# Side-chain changes in a minibinder against a stress-response A/B barrel protein

The target is a stress-response A/B barrel domain-containing protein from Actinomycetes.

Target sequence: MIRNVVVGVAKDGVTAEQVEEALQALRDLRVEGLEFDLLAGQDRGLRPGNASYCLTVDFPDDEAYRVYDADPEHNRIRQELFAPISTEIRRIQFALPDHH

Starting binder sequence: ESSLEKALKKYFKKFNPKRFYRYYEYYYNLYKKNGYFTESMIEALKFLYALAKAAPAKGPKAKKIKKKLVAGFAALLALAKKKGKKKDKDDDV

Backbone model:
């Protein structure tokens, strides 16, 4: 199982409502033939210098991630809702441990 | 079995030219609108190109359609190489 993590920093003047609209669009996203678990939220402001939002998407394998990444609706959401409100976006994909 | 063959079987359960064509149209139209390719677009196109090449096509009609799709993705990748990456903020998406 692969966890895709995205952390973003909002531009000055971007509202919490704008960030939530972008996150909700991803929560609503469906990709044909793909099952994935998505969690998303805004930063809680518990420390200065924090990013603004985070999302995680868990995929059964790397191929599922590649299908998600190439999906046109996913890319539309990224380009139209996330890029315009963000000064920085970082991402990582890592394997989840099978045991503890 | 390659990871591309696994993806084709699991998430593109059969050769579906309409799905590949929809993906091609999206990236072509995005390039036309923006005038550039991002790193993310190029990675997606490389995956779609490899997947289209690996797709089984049976019969002359399906082989002809597959040939067109493969050529289309190859042409977009060649155009991306010629134009270069316009945006290199990979942390951008």
């Amino acid at each position: 199982m692969i966890r895709n993590v995205v952390v973003g920093v909002a531009k000055d003047g971007v509202t919490a409502e704008q960030v939530e609209e972008a996150l909700q669009a991803l929560r609503d996203l469906r990709v044909e033939g793909l099952e994935f678990d998505l969690l998303a939220g805004q930063d809680r402001g518990l420390r200065p210098g924090n990013a603004s939002y985070c999302l995680t998407v868990d995929f059964p394998d790397d191929e599922a991630y590649r299908v998600y990444d190439a999906d046109p609706e996913h890319n539309r959401i990224r380009q139209e809702l996330f890029a315009p409100i963000s000064t920085e976006i970082r991402r990582i994909q890592f394997a989840l441990p099978d045991h503890h | 079995e390659s990871s591309l063959e696994k993806a084709l079987k699991k998430y593109f359960k059969k050769f579906n030219p309409k799905r590949f064509y929809r993906y091609y149209e999206y990236y072509y139209n995005l390039y036309k609108k923006n005038g550039y390719f991002t790193e993310s677009m190029i990675e997606a196109l490389k995956f779609l190109y490899a997947l289209a090449k690996a797709a089984p096509a049976k019969g002359p009609k399906a082989k002809k359609i597959k040939k067109k799709l493969v050529a289309g993705f190859a042409a977009l990748l060649a155009l991306a190489k010629k134009k270069g990456k316009k945006k290199d903020k990979d942390d951008d998406v």

All structures and binding effects described here are computed predictions, not measurements.

## The binder's helices and C-terminal tail

When methionine is introduced in place of the binder's Tyr23, predicted binding weakens. This helix 2 position trades an aromatic ring and hydroxyl for a flexible thioether. Neither version docks in a reliable orientation, so no contact explains the loss. The starting design stays as the parent sequence, the best so far, on which each trial builds.

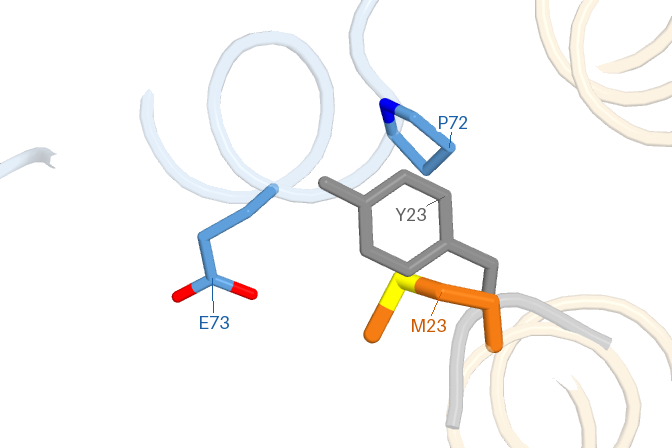
Methionine (orange) in place of Tyr23 (gray), with the old binder laid onto the new pose and target Pro72 and Glu73 in blue. Only one of the repeated predictions is pictured each time, with dashes for its possible hydrogen bonds; a bond that most other predictions lack is treated as absent in the text.

The model says tyrosine in place of Asp91 leaves binding about the same. The new ring, in the binder's tail, rests against target Ala83 and Ser86, but this brings no clear benefit and the substitution is not kept.

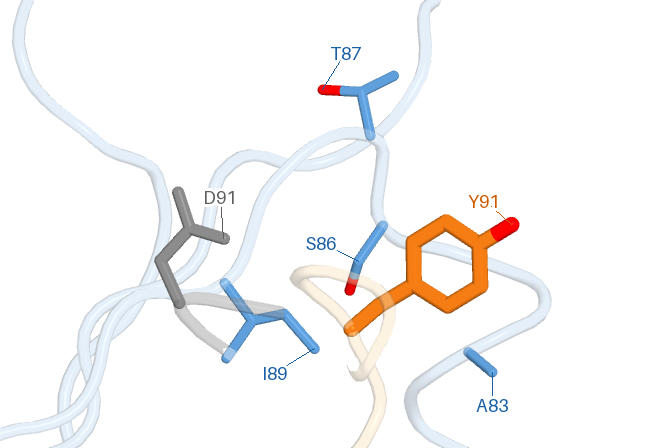
Tyrosine in place of Asp91, binders overlaid, with target Ala83, Ser86, Thr87 and Ile89.

Once threonine stands in place of Tyr27, the binder is predicted to hold the target more loosely. Threonine keeps a hydroxyl but has much less reach, and its branched side chain may suit helix 2 poorly. The docking is too uncertain to say more.

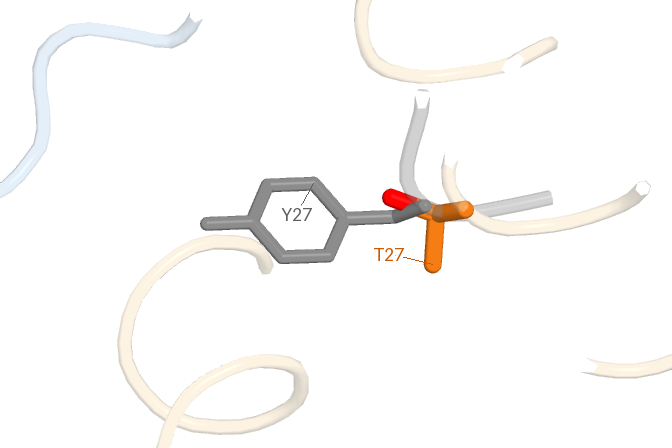
Threonine in place of Tyr27, binders overlaid, with no target residue near enough to draw.

The predicted affinity with arginine in place of Phe47 trails that of the parent sequence. A hydrophobic ring on helix 3 becomes a charged group that is costly to bury, though there is no dependable pose to show whether that is the cause.

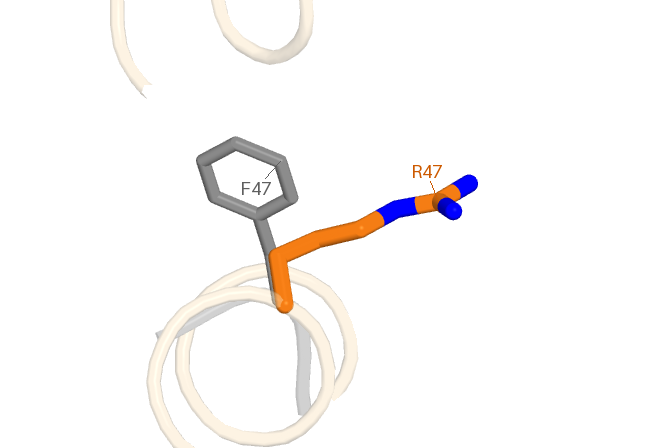
Arginine in place of Phe47, binders overlaid, with no target residue in drawing range.

When glutamine goes in place of Asp90, computed binding is essentially unchanged. The neutral amide finds no lasting partner on the target, and the tail keeps its aspartate.

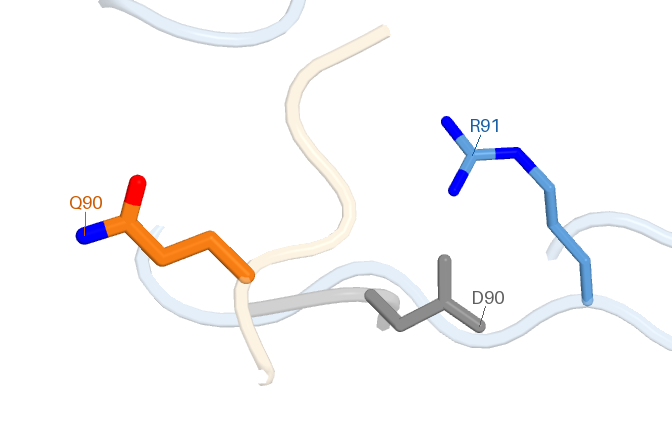
Glutamine in place of Asp90, with target Arg91.

The next trial combines arginine in place of Ala7, tyrosine in place of Arg19 and tryptophan in place of Phe47, and the model says the interface weakens. Each helix carries a change and the binder's placement remains unsettled, so no single substitution can be blamed.

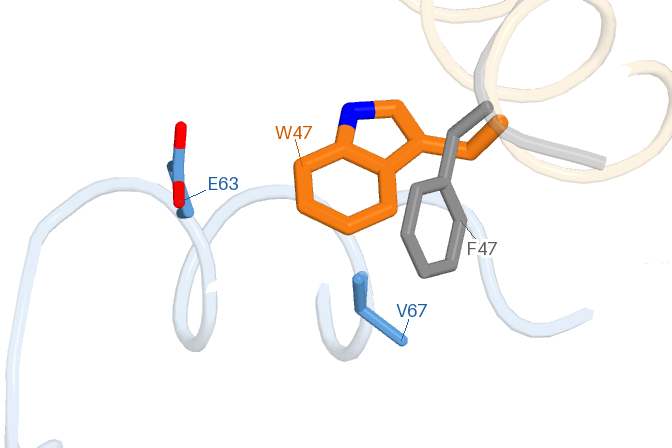
Tryptophan in place of Phe47, binders overlaid, with target Glu63 and Val67.

Once lysine is in place of Ala7, the binder is expected to bind much as before. Extra positive charge on helix 1 does not settle the docking, and alanine stays.

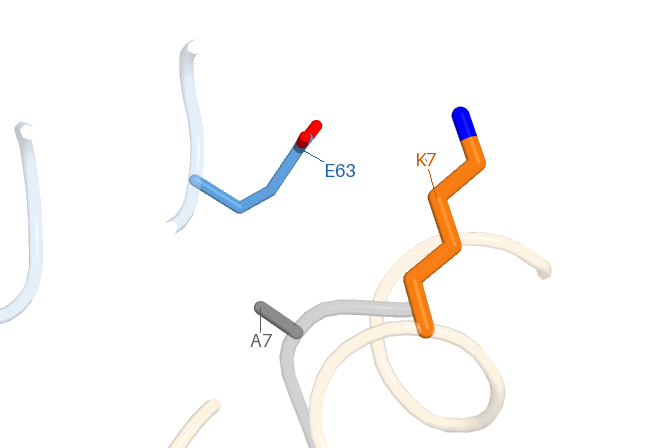
Lysine in place of Ala7, with target Glu63.

The modelled affinity with leucine in place of Lys10, glycine in place of Leu48 and histidine in place of Asp91 falls below that of the parent sequence. Glycine removes a hydrophobic side chain and could loosen helix 3, but helix 1 and the tail also each lose a charge. No trustworthy contacts separate these effects.

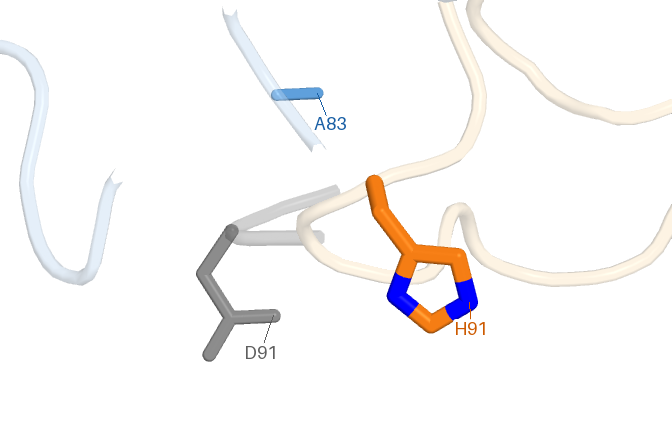
Histidine in place of Asp91, binders overlaid, with target Ala83.

When proline is put in place of Lys10, predicted binding weakens. The pose is again unresolved. Proline removes both the charge and a backbone hydrogen-bond donor, and may distort helix 1.

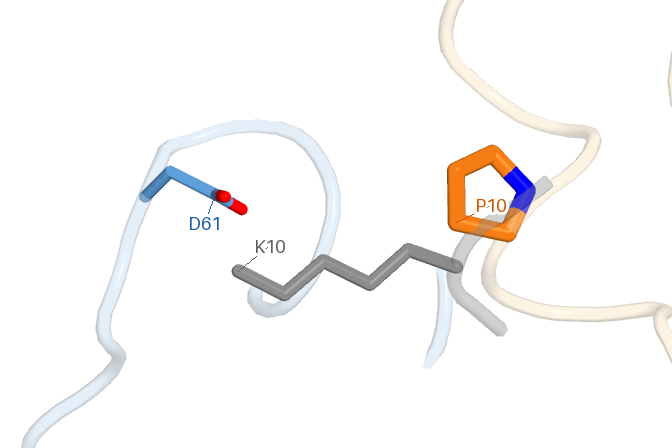
Proline in place of Lys10, with target Asp61.

The model says valine in place of Tyr27 weakens the interface. There are no reliable contacts to inspect, but a small polar residue and a small hydrophobic one have now both lost ground here, suggesting that tyrosine's length or ring matters. The parent sequence is still the starting design.

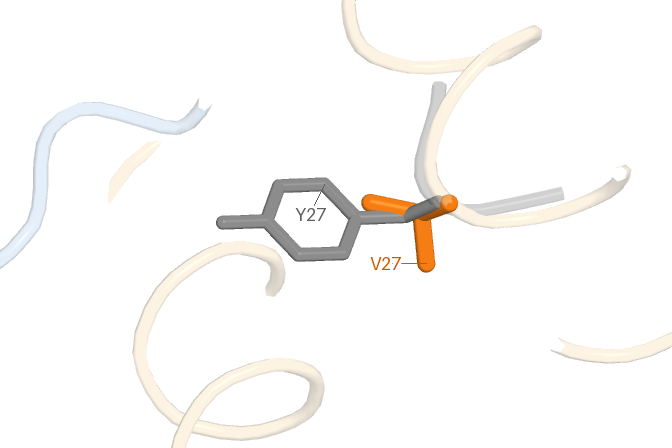
Valine in place of Tyr27, binders overlaid, with no target residue close enough to show.

## The tail's tip and positions along the helices

Once alanine is in place of Val93, the binder is predicted to bind more tightly. The complex now takes a defined pose, yet this terminal alanine makes no persistent contact with the target. Trimming a hydrophobic tip might help the tail settle, but the contacts do not explain the gain. This variant becomes the parent sequence.

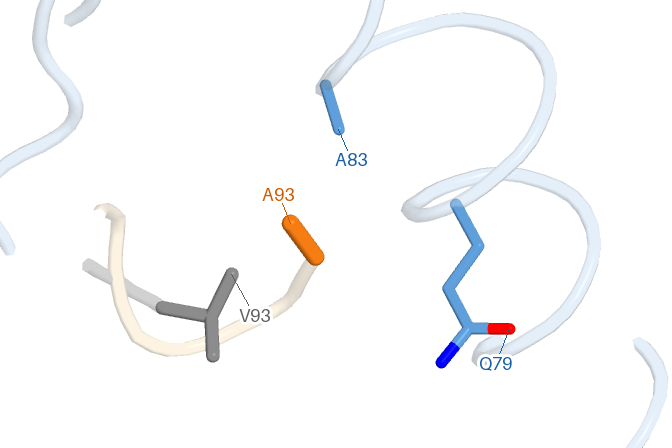
Alanine in place of Val93, binders overlaid, with target Gln79 and Ala83.

The predicted affinity with phenylalanine in place of Leu8, valine in place of Leu30 and aspartate in place of Glu43 far exceeds that of the parent sequence. None of the new side chains, on helices 1, 2 and 3 respectively, touches the target consistently. Of the old ones only Leu30 does, lying against target Gln79. That contact goes, and the binder's Met41 now meets Gln79 instead.

The benefit may be indirect, through a shift in how the helices sit together that lets the flexible methionine lie along the glutamine. The trial cannot tell us which substitution matters, and all three are carried forward.

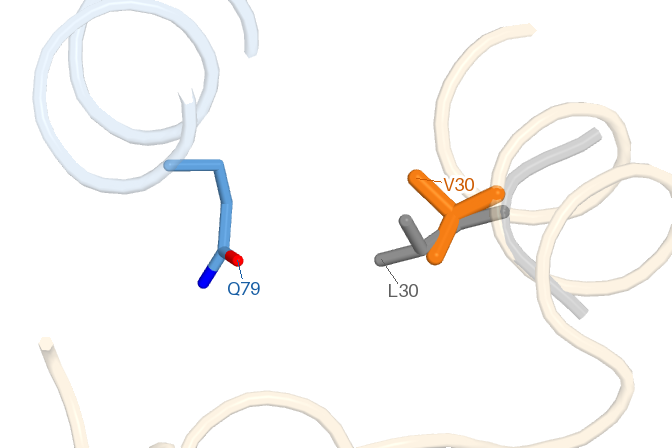
Valine in place of Leu30, with target Gln79.

When tyrosine in place of Arg19, tyrosine in place of Phe47 and serine in place of Asp92 are introduced together, computed binding is greatly weakened. In the parent sequence, Arg19 forms a salt bridge with target Glu32 and a hydrogen bond to its backbone, while Phe47 lies against target Arg66 and Val67. Asp92 pairs with target Arg78 and touches Arg91, despite the nearby like charge of target Asp69.

The variant no longer docks reliably. It removes charges from the salt bridges and adds a hydroxyl to a packed ring, and any of these changes could contribute. It is set aside.

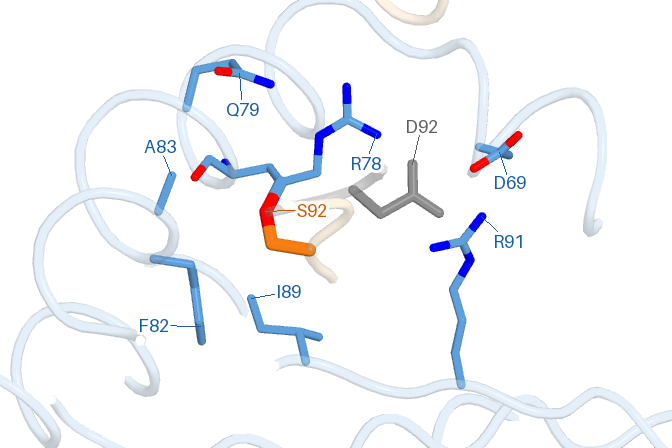
Serine in place of Asp92, with target residues including Asp69, Arg78 and Arg91.

The model says leucine in place of Pro17 strengthens the interface. Neither residue has a stable contact with the target, but further along helix 2 the binder's Tyr23 gains packing against target Ala70 and Asp71. Releasing proline's backbone constraint may let the helix present that ring more snugly. Leu17 joins the parent sequence.

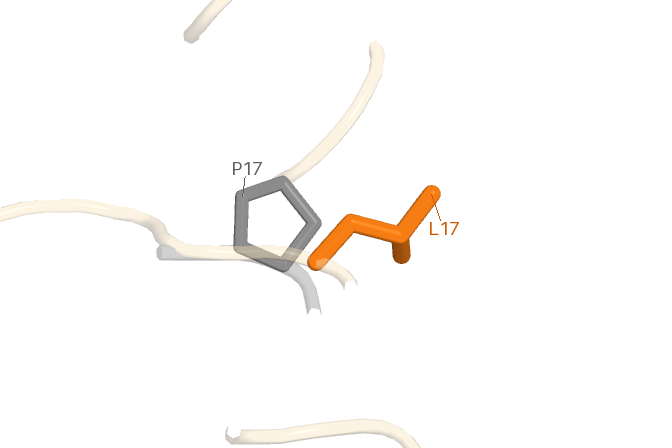
Leucine in place of Pro17, with no target residue near enough to draw.

## Around the target's acidic loops, and back to the tail

Once tyrosine alone is in place of Arg19, the binder is predicted to bind far more loosely. The ring still touches target Glu32, but the salt bridge and backbone hydrogen bond are gone. Elsewhere, the binder's Tyr11 leaves target Glu63 and Val67 and picks up Pro60, Met41 loses target Gln79, and Tyr23 gains a hydrogen bond to target Asp71. Such scattered changes suggest that Arg19 helps hold the whole binder in register. This substitution may also have hurt the earlier combinations that contain it.

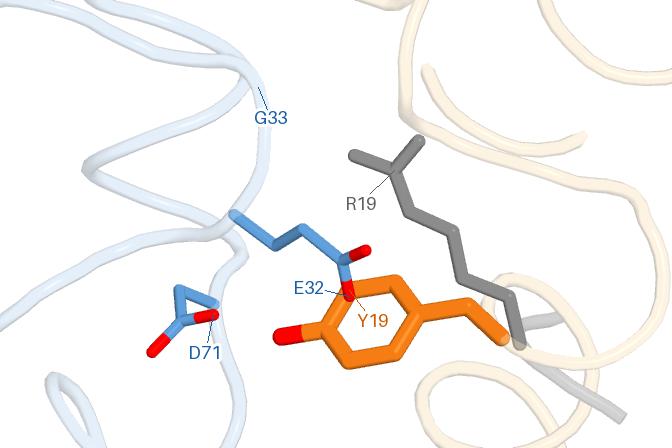
Tyrosine in place of Arg19, with target Glu32, Gly33 and Asp71.

The computed affinity with asparagine in place of Tyr11 falls far short of that of the parent sequence. From helix 1, tyrosine nestles among target Leu34, Asp61, Glu63, Ala64 and Val67 and hydrogen-bonds to Asp61. Asparagine keeps a hydrogen bond to Asp61 but none of the packing, and Arg19 loses its salt bridge to target Glu32. New contacts from Phe12 to target Glu63 and from Tyr23 to target Asp71 do not compensate. The ring's broad surface appears to be what this site needs.

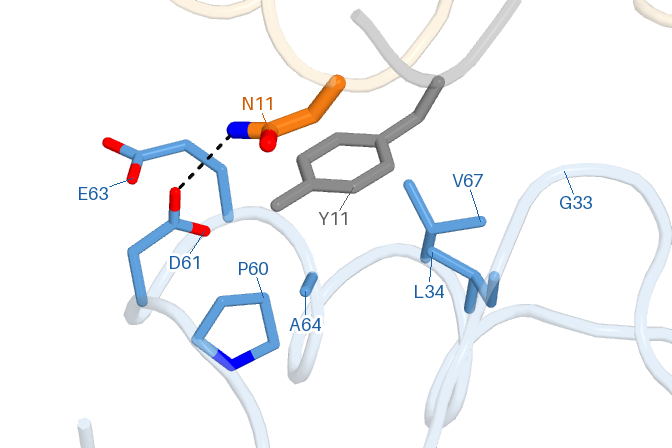
Asparagine in place of Tyr11, with target residues including Leu34, Asp61, Glu63, Ala64 and Val67.

When the parent sequence receives arginine in place of Ala7, threonine in place of Met41 and tyrosine in place of Ala93, predicted binding drops sharply. Ala7 simply touches target Glu63, whereas arginine forms salt bridges with both Asp61 and Glu63. Ala93 only grazes target Ile89, whereas tyrosine rests on Glu88. The binder's Tyr23 also gains its hydrogen bond to target Asp71.

Against these additions, the shorter Thr41 loses methionine's contact with target Gln79. That loss, or renewed bulk at the tail's tip, could outweigh the gains, though the substitutions are not tested separately. Added salt bridges evidently do not guarantee a better design.

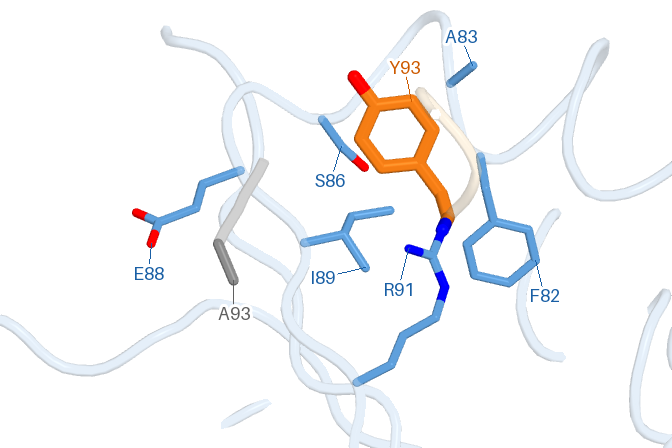
Tyrosine in place of Ala93, binders overlaid, with target residues including Glu88 and Ile89.

The model says arginine in place of Tyr11 greatly weakens the interface. Arginine touches target Asp61 and forms a salt bridge with it, but gives up Leu34, Glu63, Ala64 and Val67. The binder's Lys10 loses its own bridge to Asp61, perhaps through competition, and Arg19 loses its bridge to target Glu32. Phe12 and Tyr23 gain the same contacts as in the asparagine trial. Even beside acidic residues, a complementary charge seems a poor exchange for the ring.

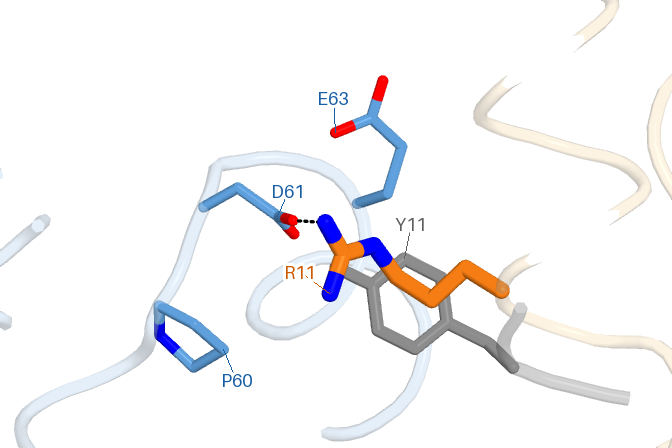
Arginine in place of Tyr11, with target Pro60, Asp61 and Glu63.

Once histidine is in place of Arg19, the binder is expected to hold the target much more loosely. Histidine touches target Glu32 and hydrogen-bonds to it, but lacks arginine's salt bridge and its bond to the backbone. Met41 again parts from target Gln79. Since histidine is shorter and mostly neutral, this result and the tyrosine one both point to a need for positive charge with long reach. The parent sequence is unchanged.

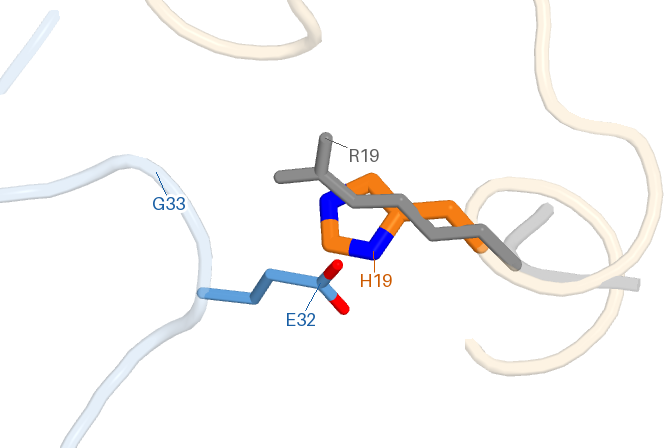
Histidine in place of Arg19, with target Glu32 and Gly33.

## The interface as a whole

The best design carries Phe8, Leu17, Val30, Asp43 and Ala93. It has a confidently modelled interface and is predicted to bind far better than the starting design, although none of these residues is among its main contacts.

Final binder sequence: ESSLEKAFKKYFKKFNLKRFYRYYEYYYNVYKKNGYFTESMIDALKFLYALAKAAPAKGPKAKKIKKKLVAGFAALLALAKKKGKKKDKDDDA

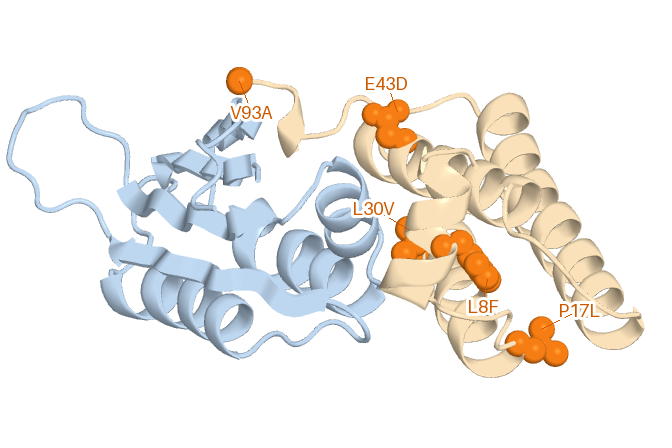
The final complex, with the target pale blue, the binder pale orange and side chains that differ from the start as orange spheres.

The predictions favor aromatic packing on the target's helical surface, flanked by charge pairs with its acidic loops. The best-supported binder positions are Tyr11, whose ring spans the patch from target Leu34 to Val67, and Arg19, which grips both side chain and backbone of target Glu32. The binder's Lys10 and Arg22 add salt bridges to target Asp61 and Asp71, while Ala7 and Phe12 touch target Glu63 and Val67, respectively.

On helix 2, the predictions favor tyrosines. Tyr23 covers target Ala70, Asp71 and Pro72, Tyr26 lies on target Pro72, Asn75 and Arg76, and Tyr27 hydrogen-bonds to target Asn75 and the backbone of Ala70. Helix 3 supplies mostly hydrophobic side chains, with Phe47 on target Arg66 and Val67, Ala44 and Leu48 on target Ala70, and Met41 on target Gln79. In hindsight, these contacts may explain the early losses at binder positions 23, 27 and 47. Ser40 hydrogen-bonds to target Arg78 and Asp90 pairs with target Arg91, although removing that aspartate's charge makes little difference in the starting design.

The predictions argue against shrinking the interface tyrosines, exchanging contact rings for charges, neutralizing Arg19 or putting proline within helix 1. They favor keeping those aromatic and charged contacts intact, leaving a small residue at the tail's tip, and seeking gains at the supporting positions around them.